# A nanobody at the strand and helix surface of a Facklamia DUF1659 protein

The target, a DUF1659 domain-containing protein from Facklamia: MSQKTFKSGRLSLKSLDPESKKTSSVSLNGLTETATVDQVQGVKAAIDNLLDIPSQTVEGVYTYQFN

The starting nanobody: EVQLVESGGGLVQPGGSLRLSCAASGFTPGRVIYGWFRQAPGQEREFVAAILWKSGKTDYSDSAEGRFTISRDNAKNTVYLQMNSLKPEDTGVYFCARLKIADPDGGSSVWGQGTQVTVSS

The site joined a target strand, Thr23 to Asn29, with a target helix bearing Ala46, Asn49 and Leu50. The binder's CDR3 loop ran along the strand, CDR2 met the helix, and framework residues Phe37 and Trp111 covered target Leu28.

All structures and outcomes were computed, and no binding was measured. Numbering is sequential along each chain, not by an antibody scheme, and residues belong to the binder unless assigned to the target.

## Mutant 1

Glycine 107, whose backbone hydrogen-bonded to target Ser27, was changed to serine. The mutant was predicted to bind about as strongly as the start, which remained the running best. Ser107 found no stable partner and Gly106 lost its bond to target Ser25, so both bonds appeared dispensable.

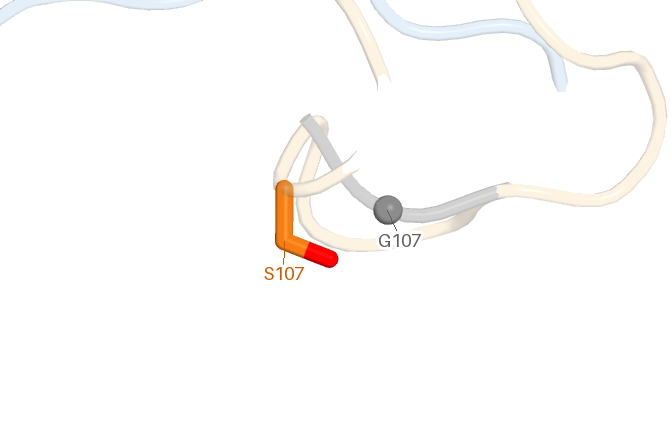
Glycine 107 to serine, with the old side chain gray and the new orange; target residues, blue in other close-ups, lay too far away to draw. Throughout, dashed lines are the polar contacts of just the one model drawn; the description keeps to bonds found in a majority of the models.

## Mutant 2

Serine 108, which grazed target Asn29, was changed to leucine. The modelled interface became neither stronger nor weaker, and the mutation was dropped. Leu108 lay against target Arg10 and Asn29, while Gly106 lost its bond to target Ser25.

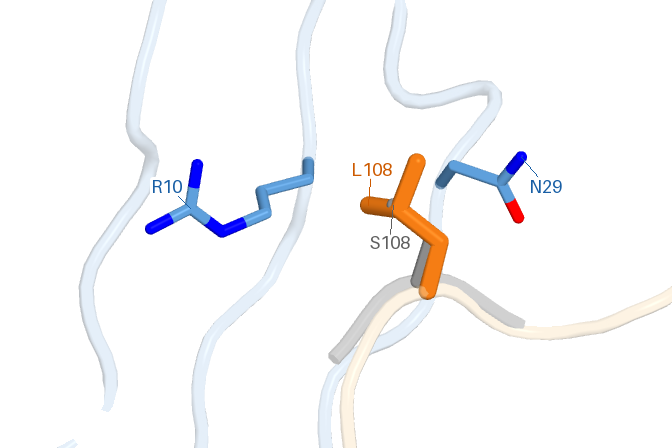
Serine 108 to leucine, with target Arg10 and Asn29.

## Mutant 3

Aspartate 105 to tyrosine and glycine 107 to tyrosine replaced residues hydrogen-bonded to target Ser25 and Ser27, respectively. The pair was predicted to be neutral and was not kept. Neither ring packed firmly, but new backbone bonds from Asp103 and Pro104 to the strand may have offset the lost contacts.

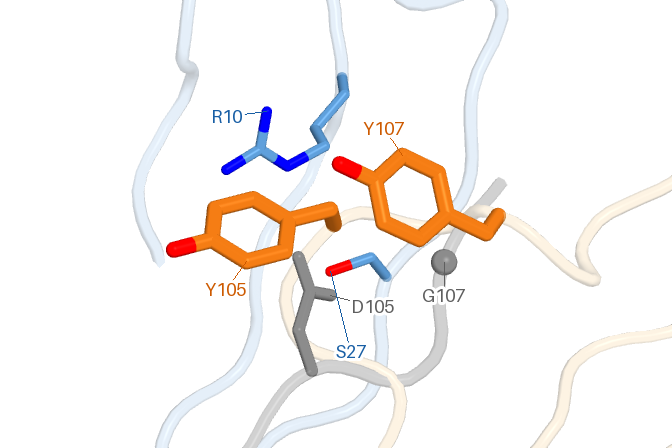
Aspartate 105 and glycine 107 to tyrosine, with target Arg10 and Ser27 and the old binder overlaid on the new pose.

## Mutant 4

Proline 104, which skimmed target Thr23 to Ser25, was changed to glycine. Relative to the running best, predicted affinity rose, and the mutation was carried forward. Gly104 formed backbone-to-backbone hydrogen bonds with target Thr23 and Ser25, and Asp105 traded its bond to target Ser25 for a salt bridge with target Lys14. Glycine has the amide hydrogen and flexibility that proline lacks, which probably let the loop pair with the strand.

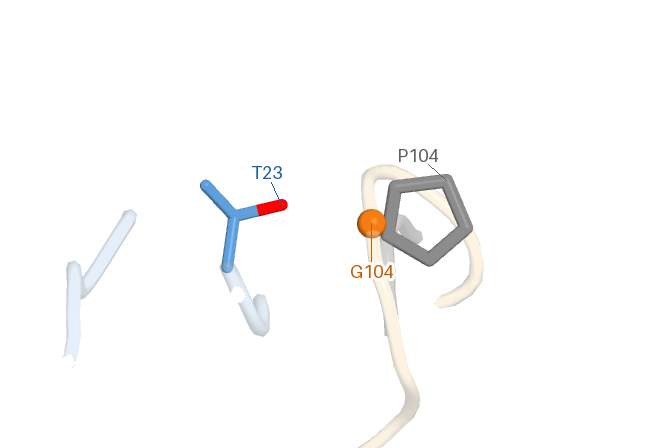
Proline 104 to glycine, with target Thr23.

## Mutant 5

Serine 108, now lightly touching target Ser27, was changed to tyrosine. This mutant was predicted to bind less strongly and was discarded. The ring made equally little contact, and Gly107 gained a bond to target Ser27, leaving the decline unexplained.

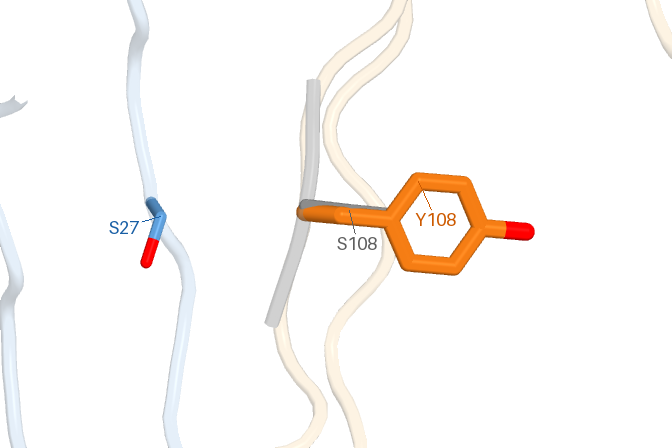
Serine 108 to tyrosine, with target Ser27.

## Mutant 6

Leucine 52 in CDR2, at the fringe of target Leu50, was changed to tyrosine. The computed interface stayed about as strong, and leucine was retained. Tyr52 remained just as peripheral, suggesting that extra bulk had little to engage.

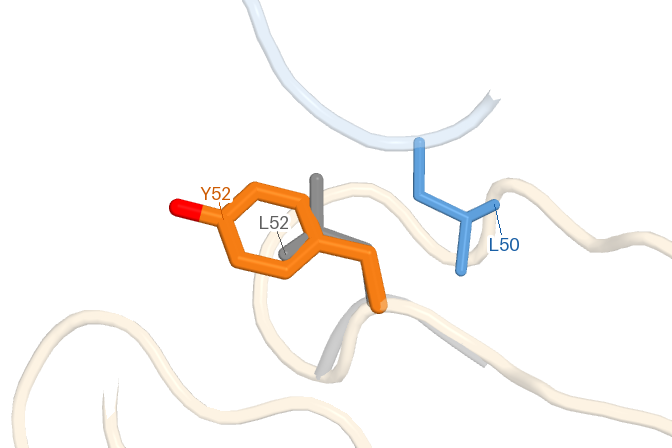
Leucine 52 to tyrosine, with target Leu50.

## Mutant 7

Leucine 99 to methionine was combined with glycine 107 to serine. Leu99 had rested on target Val26, Leu28 and Ile47, and the Gly107 backbone had bonded to target Ser25. The prediction was for a better binder, and both mutations entered the running best.

Met99 still touched target Val26 and Leu28. Ser107 hydrogen-bonded to target Ser25 and Ser27 and lay against target Val26, although Gly106 and Ser109 each lost a bond to the strand. Methionine's flexibility or serine's hydroxyl may have improved the fit, but neither was tested alone in this background.

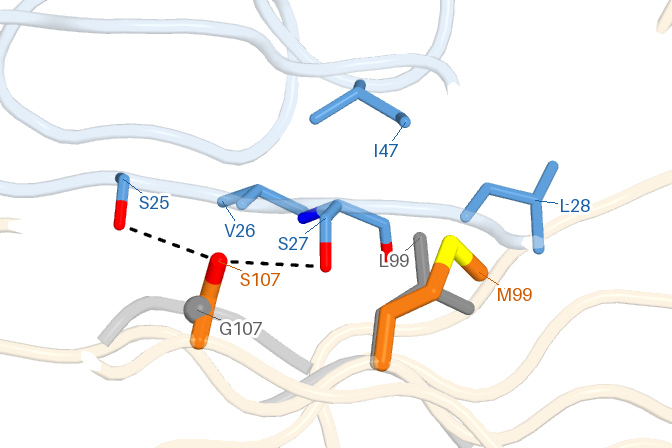
Leucine 99 to methionine and glycine 107 to serine, with target Ser25 to Leu28 and Ile47.

## Mutant 8

Lysine 57 in CDR2, which bonded to the backbone of target Asn49 and leaned on target Leu50, was changed to tryptophan. The modelled interface became weaker, and lysine stayed. Trp57 preserved the packing but lost the hydrogen bond, the likely cost.

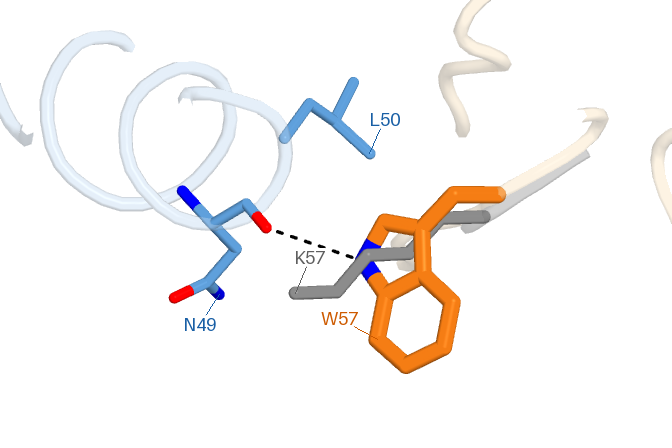
Lysine 57 to tryptophan, with target Asn49 and Leu50.

## Mutant 9

Alanine 50 in CDR2, in faint contact with target Leu50, was changed to glutamine. The mutant was predicted to be a worse binder and was set aside. Gln50 bonded to the backbone of target Ala46 and pressed on target Leu50, but Met99 lost target Val26. The longer side chain may have unsettled packing elsewhere.

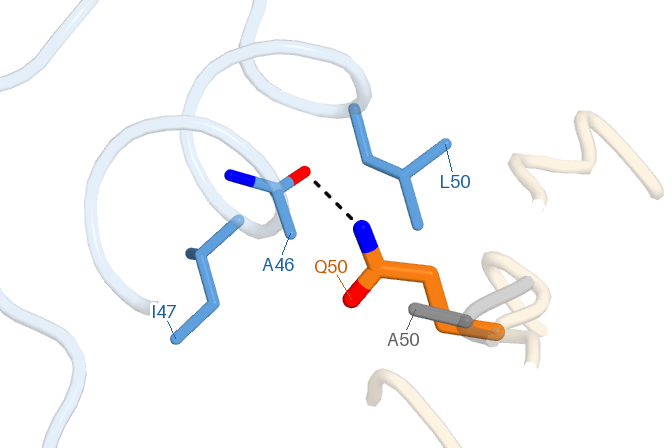
Alanine 50 to glutamine, with target Ala46, Ile47 and Leu50.

## Mutant 10

Serine 109, which touched target Leu28 and hydrogen-bonded to target Asn29, was changed to glycine. Against the running best, predicted affinity fell, so serine was kept. Gly109 paired with the backbone of target Ser27 instead, and Ser107 lost packing on the strand. The Ser109 side chain probably anchored this end of CDR3.

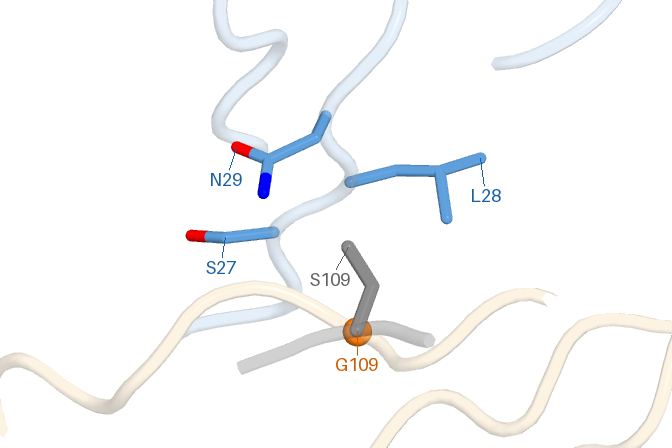
Serine 109 to glycine, with target Ser27, Leu28 and Asn29.

## Mutant 11

Aspartate 59 in CDR2, hydrogen-bonded to target Asn49, was changed to leucine. The mutant was predicted to bind far less strongly and was rejected. Leu59 touched target Ala46 and Asn49 but, though similar in shape to aspartate, could not accept the hydrogen bond. This probably left the target's amide without a polar partner.

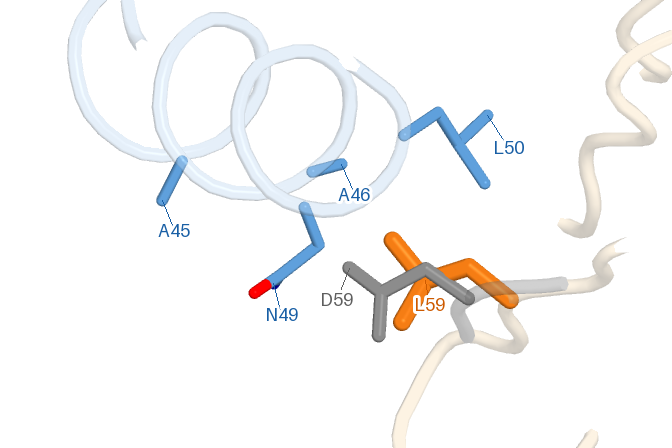
Aspartate 59 to leucine, with target Ala45, Ala46, Asn49 and Leu50.

## Mutant 12

Isoleucine 51 in CDR2, which scarcely reached target Leu50, was changed to tyrosine. The predicted interface became neither stronger nor weaker, and the running best stood. Tyr51 was similarly marginal, consistent with a minor role in recognition.

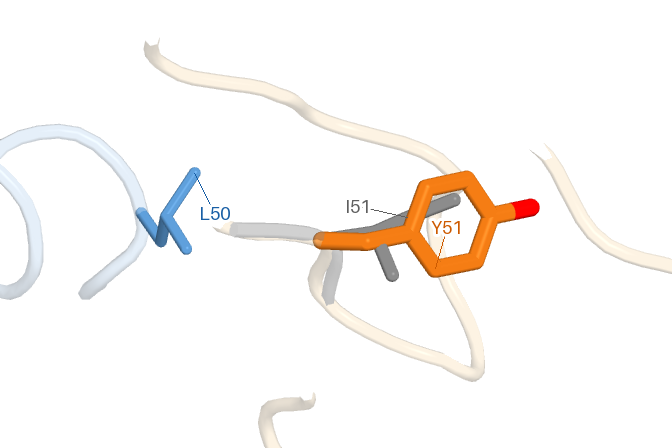
Isoleucine 51 to tyrosine, with target Leu50.

## Mutant 13

Valine 32 in CDR1, which had no lasting target contact, was changed to tyrosine. The mutant was computed to be a better binder and became the running best. Tyr32 also stayed clear of the target, while Ser107 gained packing against target Ser27. An indirect effect on loop shape was possible, but the contacts did not establish a cause.

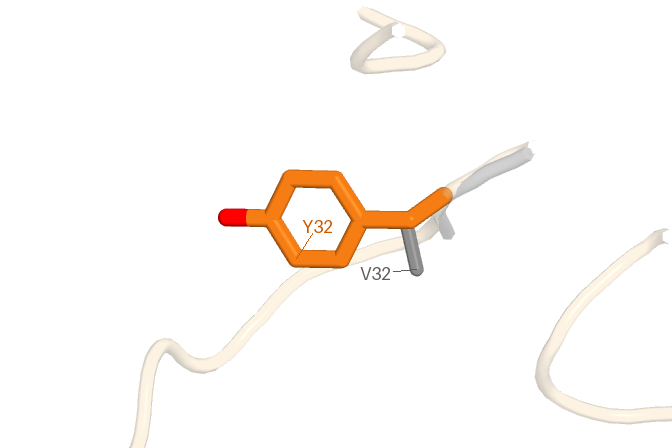
Valine 32 to tyrosine, with no target residue near enough to draw.

## Mutant 14

Alanine 102, paired backbone to backbone with target Ser25, was changed to leucine. Predicted affinity stayed near that of the running best, and alanine was retained. Leu102 kept the same bond, which needs no particular side chain, while contacts shifted around Gly106 and Ser107.

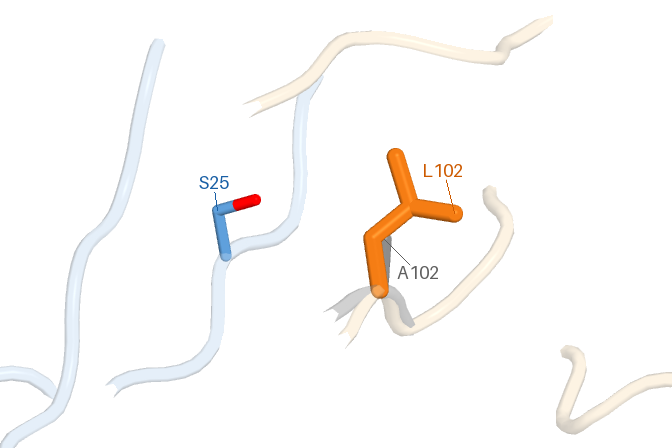
Alanine 102 to leucine, with target Ser25.

## Mutant 15

Lysine 57, still engaging target Asn49 and Leu50, was changed to phenylalanine. The mutant was expected to bind less strongly and was dropped. Phe57 lost the bond to the target backbone and only brushed target Leu50. As with tryptophan, a ring seemed a poor substitute for lysine's flexible hydrogen-bond donor.

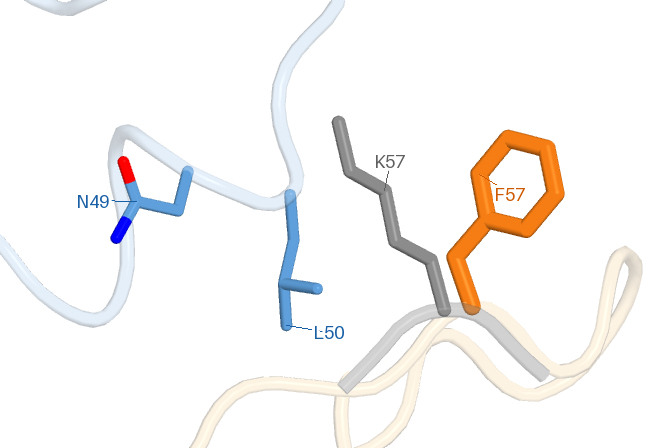
Lysine 57 to phenylalanine, with target Asn49 and Leu50.

## Mutant 16

Serine 55 to asparagine accompanied serine 107 to glycine. Ser55 in CDR2 had no stable target partner, whereas Ser107 lay along target Ser25 to Ser27. The modelled interface remained about as strong, and neither mutation was kept. Asn55 stayed unengaged, while bonds from Gly106, Gly107 and Ser109 to the strand may have compensated for the missing side chain at 107.

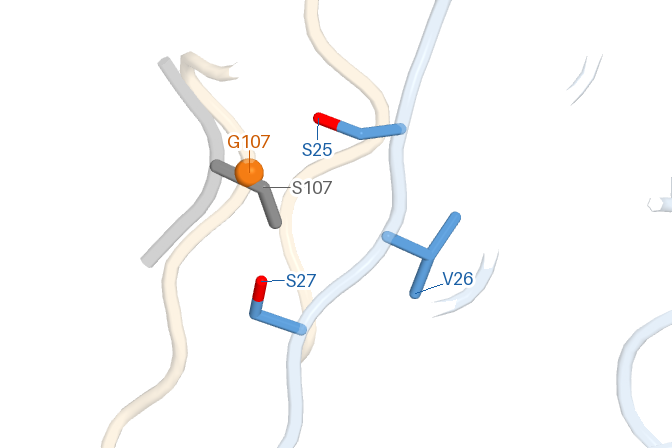
Serine 107 to glycine, with target Ser25, Val26 and Ser27.

## Mutant 17

Serine 107 to lysine and serine 109 to arginine replaced residues that together contacted target Ser25 to Asn29. The mutant was predicted to bind far less strongly and was rejected. Its position on the target was too uncertain to assign contacts. Long, positive side chains may have crowded the strand or been repelled by target Arg10, but neither mutation could be singled out.

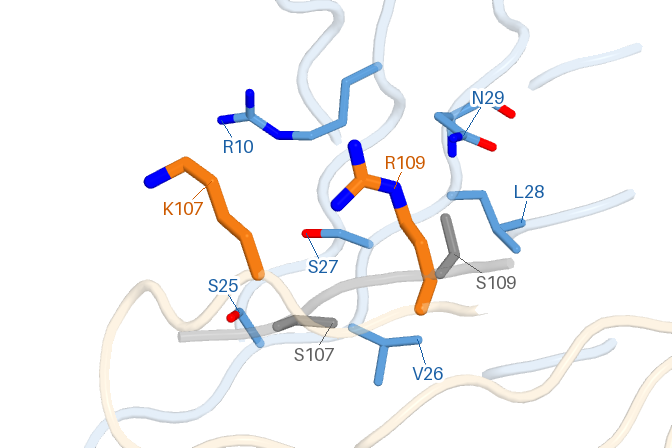
Serine 107 to lysine and serine 109 to arginine, with target Arg10 and Ser25 to Asn29.

## The final design and the target's preferences

The overall best was mutant 13: EVQLVESGGGLVQPGGSLRLSCAASGFTPGRYIYGWFRQAPGQEREFVAAILWKSGKTDYSDSAEGRFTISRDNAKNTVYLQMNSLKPEDTGVYFCARMKIADGDGSSSVWGQGTQVTVSS

It carried valine 32 to tyrosine, leucine 99 to methionine, proline 104 to glycine and glycine 107 to serine. It was predicted to bind far better than the start, with a confidently modelled interface.

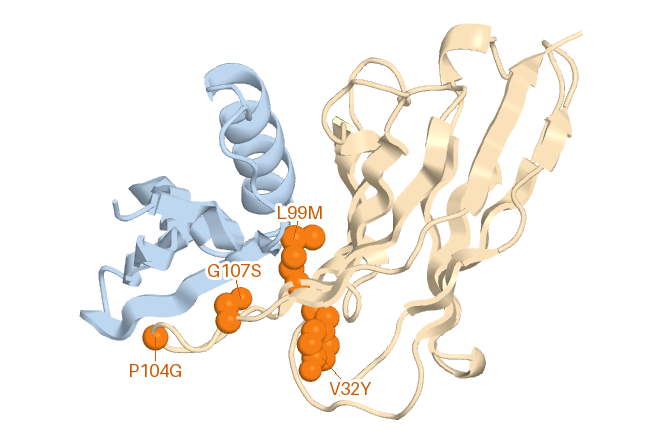
The final complex, with the target pale blue, the binder pale orange and side chains that differ from the start as orange spheres.

The predictions favored a CDR3 backbone able to pair with the target strand through positions 102 and 104, with glycine preferred to proline at 104. Met99, Ile101, Phe37 and Trp111 supplied hydrophobic cover for target Val26 and Leu28, while Asp105 met target Lys14 and Glu44 bonded to target Thr32 and Thr34. Tyrosine was favored at 32 despite making no steady contact.

The predictions also favored keeping specific polar partners: Lys57 and especially Asp59 for target Asn49, and Ser109 for target Asn29. Position 107 was more permissive. They disfavored aromatic residues at 57, leucine at 59, glutamine at 50, tyrosine at 108, glycine at 109, and long, positive side chains placed together at 107 and 109.